This site on phosphoribosylaminoimidazole synthetase from Bacillales poses a mixed chemical problem: a binder must satisfy exposed backbone and small polar groups while also accommodating tyrosine rings and acidic side chains. The candidate is a 73-residue minibinder. All structures and changes in binding here are computed, not measured.

Target: MKVRCITDDGYLFSPRKVREGYNQKTTYNGIEVNRDYNVYGILFYEDGLRYLLFDDYETPYWYPAELFEVIENKIPETWYYKFYGYDEEGISAIWGYDELVHSEKHFDGLSEQEPEEIELFLKIKKEMYN

Starting binder: GKRRIIYEFYAESGDLLKVEITIFPDSKMVFVDLYENGWHLSEGKGKSSSSSEEEFEKTAKEVIKEVFKKASQ

Co-folded model of the target and the binder:
Amino acid sequence: MKVRCITDDGYLFSPRKVREGYNQKTTYNGIEVNRDYNVYGILFYEDGLRYLLFDDYETPYWYPAELFEVIENKIPETWYYKFYGYDEEGISAIWGYDELVHSEKHFDGLSEQEPEEIELFLKIKKEMYN
Amino acid sequence: GKRRIIYEFYAESGDLLKVEITIFPDSKMVFVDLYENGWHLSEGKGKSSSSSEEEFEKTAKEVIKEVFKKASQ
């Protein structure tokens, strides 16, 4: 799956997302308008979808889906899916490679920029879209 | 490990500004989040050339300038 950045701010956020505390004026400096990004995972988090990208800072990071247009909609056949339910605040569903979906250590460690988890991500990234 | 530094102050406009700096020493990353009156206004990142406190401080200052510049556009 590949996406193209169409905006680097939150002006496309829905009224519902704004009520959840998101700001339409927020600027996202790790992405650039008209640049293409491979998607390494999809997360449904309280307010909508987020894409796991390898951003312009060379970090794995979750970006709001509203910042992008889908330009290649095929999801890798090796991905897993997990549904957590809508009664939980926070994460409702995740799509991605095995460790992203099944390892809390890996999921949390990416968010915490832990070197061992970034290294695992980079190994998987090298093989996912070749 | 991970460190967080928070600066909170009033601008001349009376707006409450919060600058949240997160330093990840092991990956040499610096994240900066700017809030205005509790609303997230801008986010940016920088990679330090080393794990020294001097380089983290330099990187943080550069990212802070960037997020304020973007927020004013």

The binder's fourth strand runs along the target loop from Asn23 to Asn29, while its second and third strands reach target Glu112 and Gln113. Every substitution is in the binder, and each mutant is built on, and compared with, the best design so far.

## Mutant 1

Problem: How do phenylalanine 24 to asparagine, aspartate 26 to tyrosine and histidine 40 to tyrosine alter the interaction?

Solution: The predicted interaction is greatly diminished. No reliable pose emerges. Phe24, on the second strand, originally rests against target Glu112 and Gln113; losing its ring may matter, but the substitutions cannot be separated.

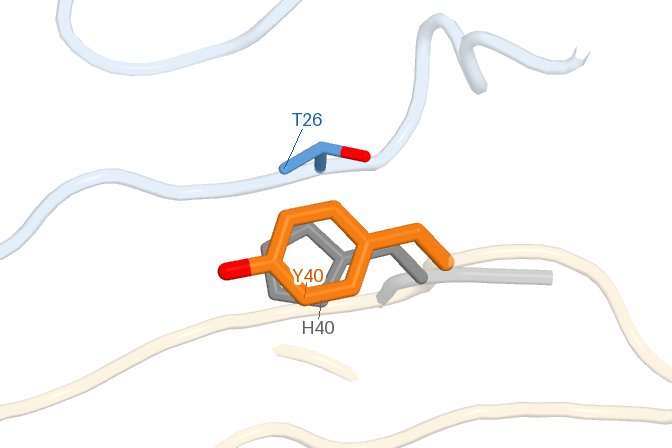
Histidine 40 to tyrosine near target Thr26, with the old side chain gray, the new one orange and target residues blue. Only one of the repeated predictions is pictured each time, with dashes for its possible hydrogen bonds; the text follows the consensus of the predictions, so the two can differ.

## Mutant 2

Problem: With phenylalanine 31 to lysine, leucine 41 to alanine and valine 67 to alanine, how would the binder fare?

Solution: Likely far worse. Its placement becomes uncertain. Third-strand Phe31 originally meets target Tyr61 and Gln113, and Leu41 pairs backbones with target Thr27. Removing three hydrophobic side chains may undermine both interface and fold.

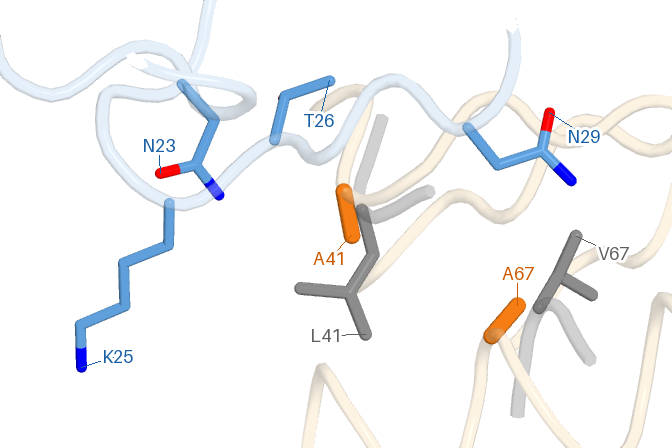
Leucine 41 and valine 67 to alanine, with target Asn23, Lys25, Thr26 and Asn29.

## Mutant 3

Problem: Tryptophan 39 to tyrosine, lysine 45 to arginine and glycine 46 to alanine: keep or toss?

Solution: Keep; predicted binding improves greatly, making this the best design so far. All three lie on the fourth strand. Arg45 retains lysine's salt bridge to target Asp55 and packing against Tyr57 and Tyr61, and exchanges hydrogen bonds with Tyr57 and Thr59 for one with Tyr63. Its flat, charged tip plausibly suits this aromatic, acidic patch. Tyr39 keeps target Asn23 but releases Gly21, while Ala46 makes no lasting contact. Binder Ser42 and Glu43 gain hydrogen bonds to target Asn29 and Tyr61, respectively. No single substitution can take the credit.

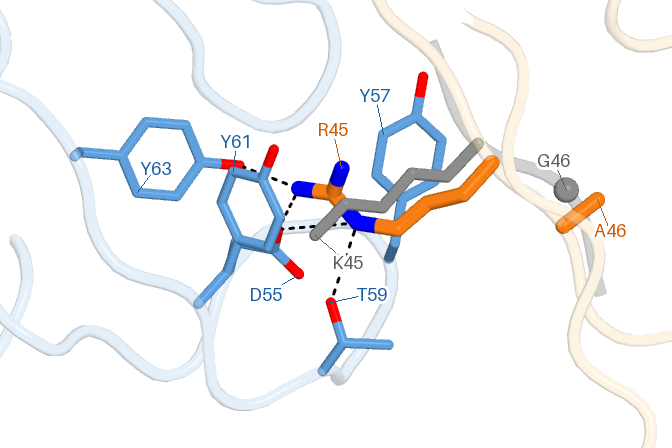
Lysine 45 to arginine and glycine 46 to alanine, with target Asp55, Tyr57, Thr59, Tyr61 and Tyr63.

## Mutant 4

Problem: What do methionine 29 to tyrosine, tyrosine 39 to phenylalanine and lysine 70 to arginine do to the interaction?

Solution: They leave the predicted interaction essentially unaltered, and are not adopted. Third-strand Tyr29 adds a hydrogen bond to target Glu58's backbone, Phe39 still meets target Asn23, and Arg70, on the helix, gains a salt bridge to target Asp8. Exposed polar contacts may barely repay the cost of displacing water.

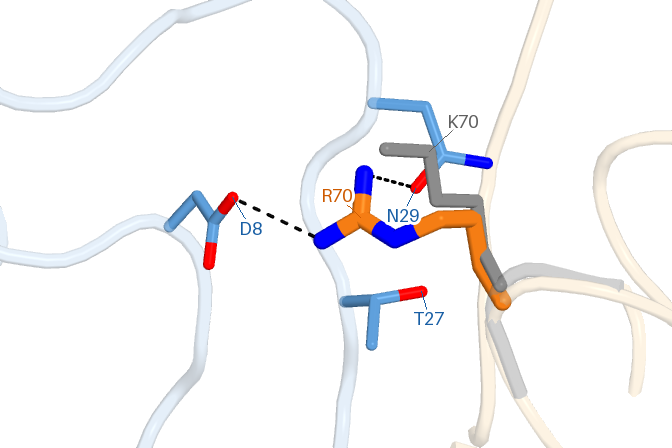
Lysine 70 to arginine, with target Asp8, Thr27 and Asn29.

## Mutant 5

Problem: Were the binder to carry phenylalanine 24 to threonine, aspartate 26 to tyrosine and lysine 70 to serine, how would it fare?

Solution: Likely much worse. Thr24 loses target Glu112, and Ser70 loses target Asn29. Tyr26, in a loop, reaches beyond target Pro115 to Ile118 and Glu119, but the binder shifts and its fourth strand lets go of target Asn23, perhaps outweighing those gains.

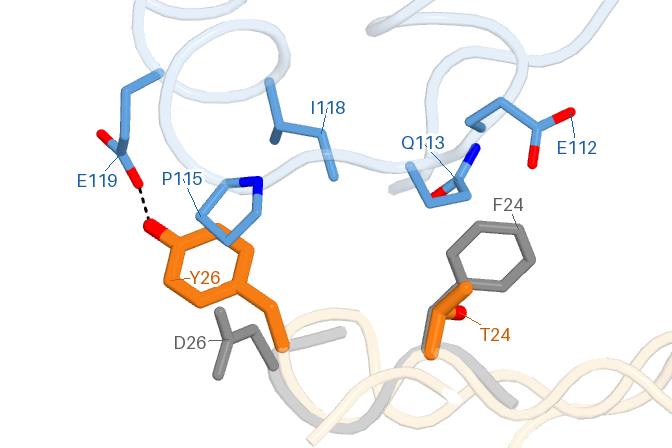
Aspartate 26 to tyrosine and phenylalanine 24 to threonine, with the old binder overlaid on the new pose near target Glu112, Gln113, Pro115, Ile118 and Glu119.

## Mutant 6

Problem: Phenylalanine 24 to leucine, phenylalanine 31 to tyrosine and glutamate 43 to phenylalanine: keep or toss?

Solution: Toss; predicted binding worsens sharply. The pose is unresolved. Phenylalanine cannot reproduce Glu43's hydrogen bond to target Tyr61, and both rings facing target Gln113 are altered; either change could contribute.

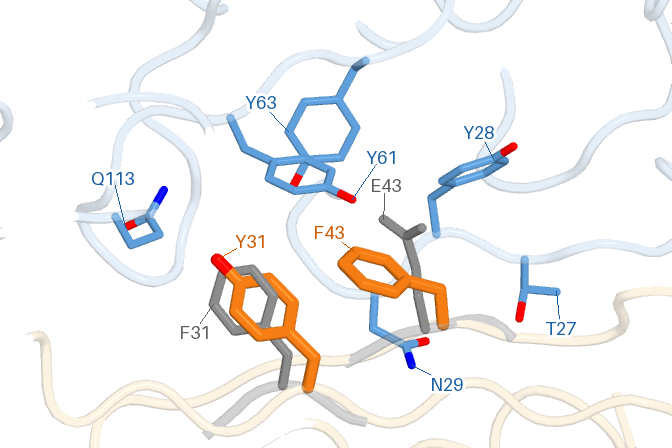
Glutamate 43 to phenylalanine and phenylalanine 31 to tyrosine, near target Tyr28, Tyr61 and Gln113.

## Mutant 7

Problem: How is the interaction affected by phenylalanine 24 to alanine, arginine 45 to tyrosine and lysine 70 to arginine?

Solution: It is predicted to be severely diminished. No dependable pose forms. Arg70 is tolerated in mutant 4, so suspicion falls on losing the ring at 24 and the charge that pairs with target Asp55.

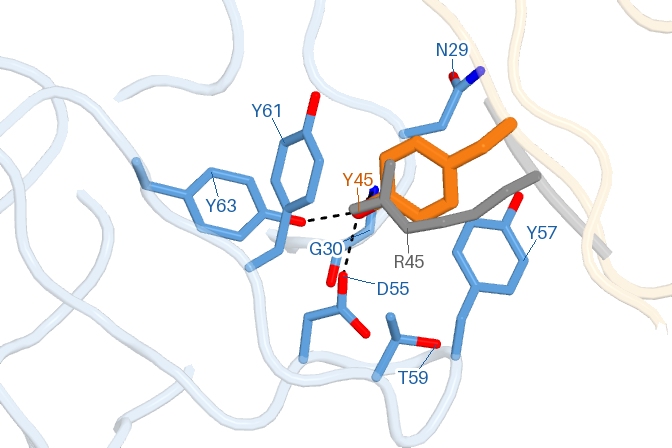
Arginine 45 to tyrosine, near target Asp55, Tyr57, Tyr61 and Tyr63.

## Mutant 8

Problem: How would a binder with histidine 40 to leucine, leucine 41 to isoleucine and arginine 45 to glutamine compare?

Solution: Likely far worse. The model cannot place it with confidence. Neutral glutamine cannot form a salt bridge with target Asp55, and the other substitutions may disturb the strand where it meets target Thr26 and Thr27.

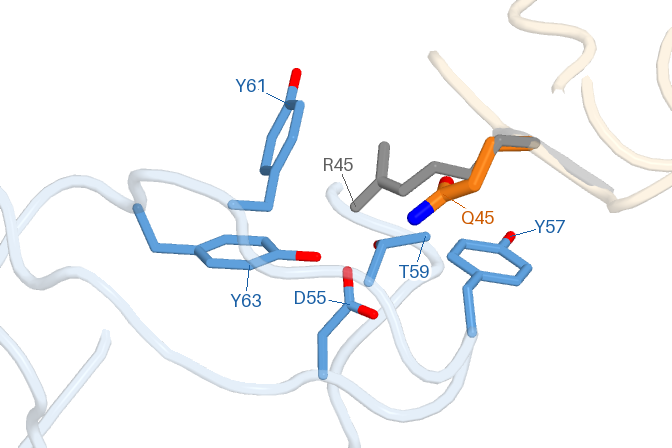
Arginine 45 to glutamine, overlaid on the earlier pose near target Asp55, Tyr57, Tyr61 and Tyr63.

## Mutant 9

Problem: Phenylalanine 24, aspartate 26 and arginine 45, each to tyrosine: keep or toss?

Solution: Toss; predicted binding worsens. In a shifted pose, Tyr24 retains target Glu112 and Gln113, and Tyr26 again reaches target Glu119. Tyr45 nestles among target Tyr28, Tyr57, Tyr61 and Tyr63 but lacks the bridge to Asp55, suggesting that aromatic packing does not replace charge pairing here.

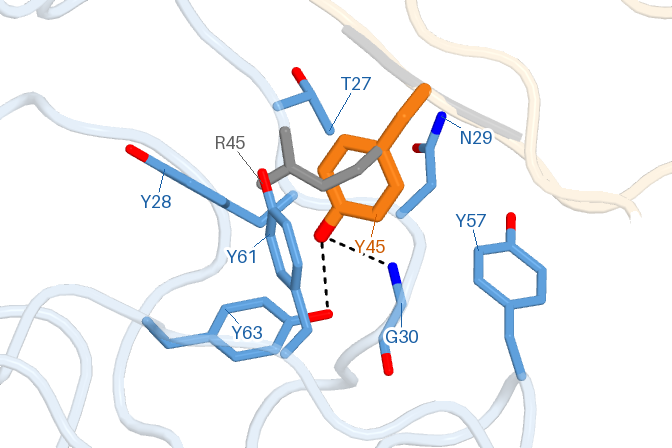
Arginine 45 to tyrosine, with the old binder overlaid on the new pose near target Tyr28, Tyr57, Tyr61 and Tyr63.

## Mutant 10

Problem: How do serine 27 to glutamine, leucine 41 to histidine and arginine 45 to tryptophan change the interaction?

Solution: The computed interaction is greatly diminished. No trustworthy pose results. Tryptophan removes the charge at 45, and glutamine may be too long to preserve the hydrogen bond from loop residue Ser27 to target Gln113's backbone.

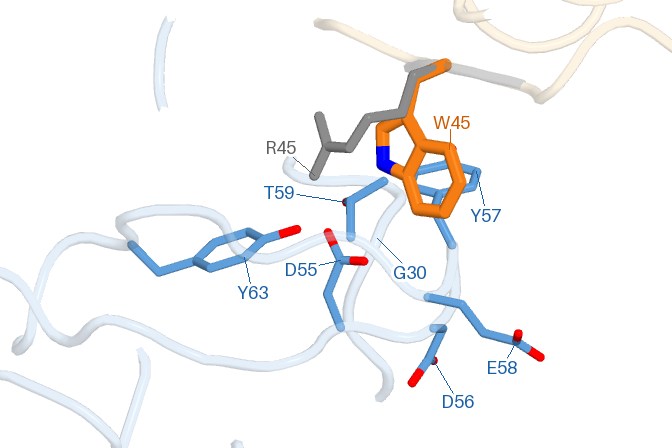
Arginine 45 to tryptophan, overlaid on the earlier pose near target Asp55, Tyr57 and Tyr63.

## Mutant 11

Problem: Given phenylalanine 24 to tyrosine, glutamate 43 to methionine and arginine 45 to tyrosine, how would the binder fare?

Solution: Likely much worse. Its position is undetermined. Mutant 9 holds a pose with both these tyrosines, so losing Glu43's bond to target Tyr61 may add harm, though that mutant also differs at 26.

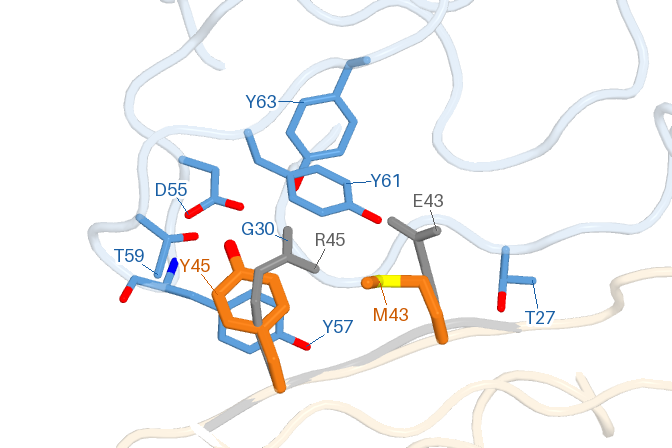
Arginine 45 to tyrosine and glutamate 43 to methionine, overlaid on the earlier pose near target Thr27, Asp55 and Tyr61.

## Mutant 12

Problem: Phenylalanine 24 to histidine, leucine 41 to arginine and glutamate 66 to aspartate: keep or toss?

Solution: Toss; binding is predicted to worsen. His24 keeps phenylalanine's contacts and bonds to target Glu112's backbone, while Asp66, on the helix, only grazes the target. Arg41 bonds to target Lys25's backbone but brings like charges together, a possible cost. The contacts alone do not explain the decline.

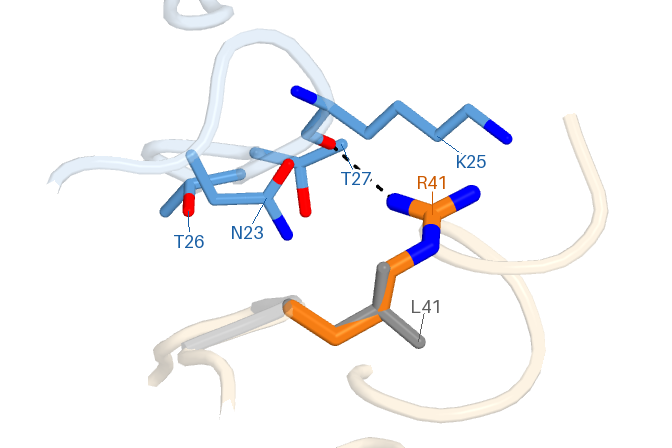
Leucine 41 to arginine, with target Asn23, Lys25, Thr26 and Thr27.

## Mutant 13

Problem: What happens to the interaction with lysine 18 to glutamate, serine 42 to asparagine and valine 63 to leucine?

Solution: It is greatly diminished in the prediction. Asn42 loses serine's hydrogen bonds to target Thr27 and Asn29, suggesting that a small hydroxyl fits this strand position better. Positions 18 and 63 have little or no target contact, but could affect the fold.

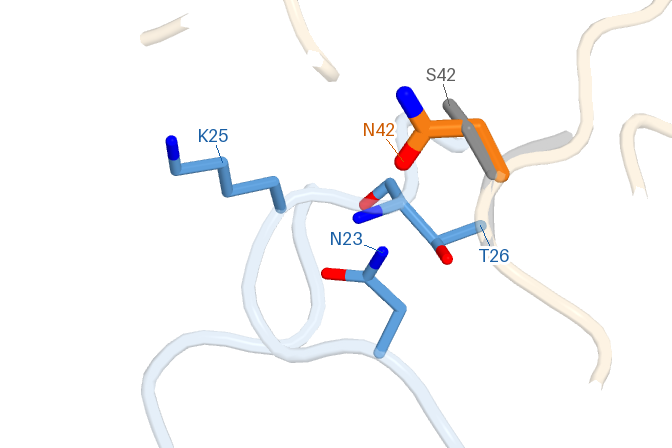
Serine 42 to asparagine, with the old binder overlaid on the new pose near target Asn23, Lys25 and Thr26.

## Mutant 14

Problem: Were the binder to carry leucine 41 to alanine, lysine 70 to arginine and alanine 71 to histidine, how would it compare?

Solution: Likely far worse. Ala41 still pairs with target Thr27, but binder Glu43 loses its backbone pairing with target Asn29. Arg70 repeats its contacts from mutant 4, so the smaller side chain at 41 or the bulkier helix residue at 71 is more suspect.

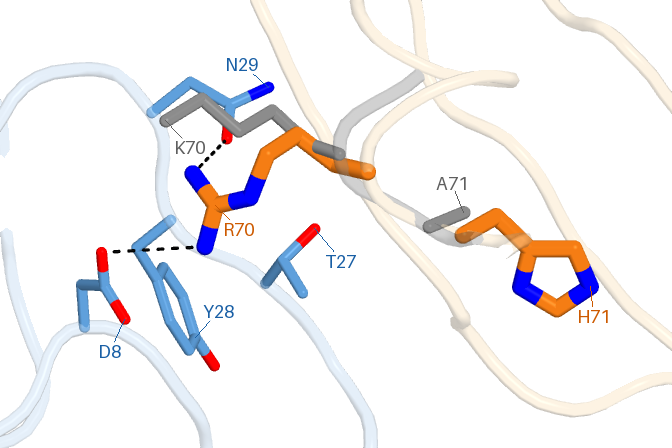
Lysine 70 to arginine and alanine 71 to histidine, with target Asp8, Thr27, Tyr28 and Asn29.

## Mutant 15

Problem: Lysine 2 to arginine, phenylalanine 24 to isoleucine and glutamate 66 to glutamine: keep or toss?

Solution: Toss; predicted binding falls steeply. No convincing pose remains. Lys2 and Phe24 both originally contact target Glu112. Arginine preserves the charge, whereas branched isoleucine may poorly imitate a flat ring.

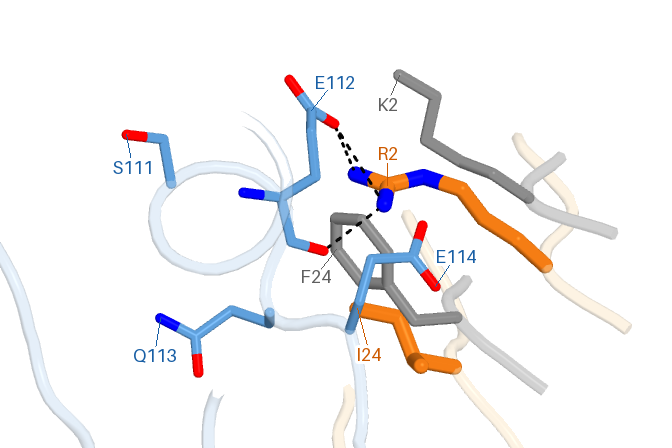
Phenylalanine 24 to isoleucine and lysine 2 to arginine, with target Ser111, Glu112, Gln113 and Glu114.

## Mutant 16

Problem: How do leucine 17 to tyrosine, aspartate 26 to lysine and histidine 40 to tyrosine alter the interaction?

Solution: The predicted interaction is enhanced, and all three are kept. Lys26 still touches target Pro115 and adds a salt bridge to Glu114, plausibly replacing repulsion with attraction. Tyr40 preserves histidine's contacts with target Asn23 and Thr26; second-strand Tyr17 has no steady target contact. Binder Glu36 and Leu41 now engage target Lys25, although Glu43 loses its backbone pairing. Individual contributions remain unresolved.

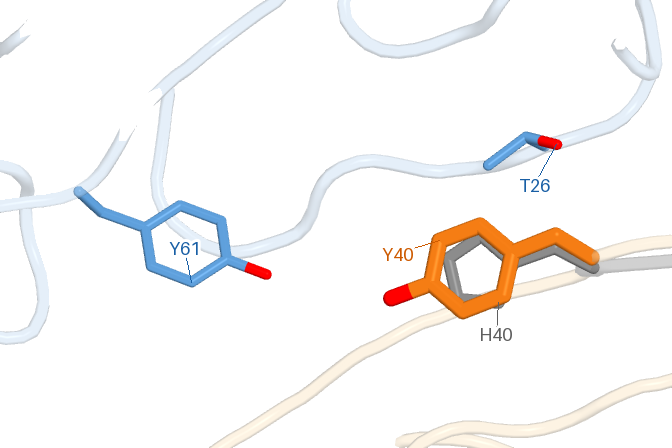
Histidine 40 to tyrosine, with target Thr26 and Tyr61.

## What the target wants

The best design overall is mutant 16, which includes the substitutions of mutant 3. It has a confidently modelled interface and far better predicted binding than the start.

Final binder: GKRRIIYEFYAESGDLYKVEITIFPKSKMVFVDLYENGYYLSEGRAKSSSSSEEEFEKTAKEVIKEVFKKASQ

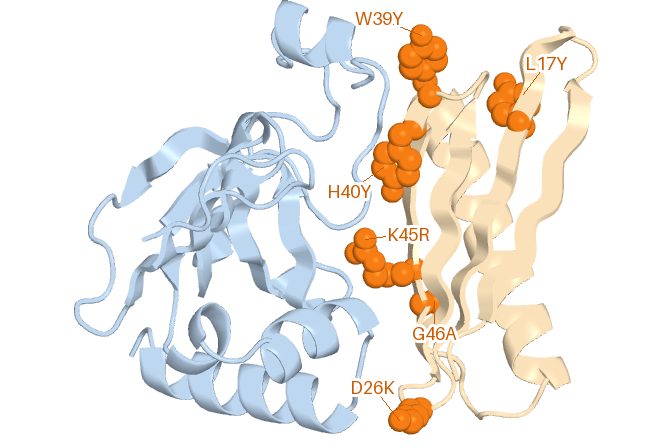
The final complex, with the target pale blue, the binder pale orange and side chains that differ from the start as orange spheres.

The predictions favor a fourth strand fitted to the target loop, with aromatic residues at 39 and 40, leucine at 41 and a small hydroxyl at 42. Glu43 supplies a hydrogen bond to target Tyr61, and arginine at 45 pairs with target Asp55 amid the tyrosines. Across the site, they favor Phe24, Ser27 and Phe31 against target Gln113, with lysines at 2 and 26 meeting target Glu112 and Glu114.

They argue against neutralizing 45, replacing Phe24 or Leu41, enlarging Ser42 or making 43 hydrophobic. Since every mutant combines substitutions, these preferences remain inferences.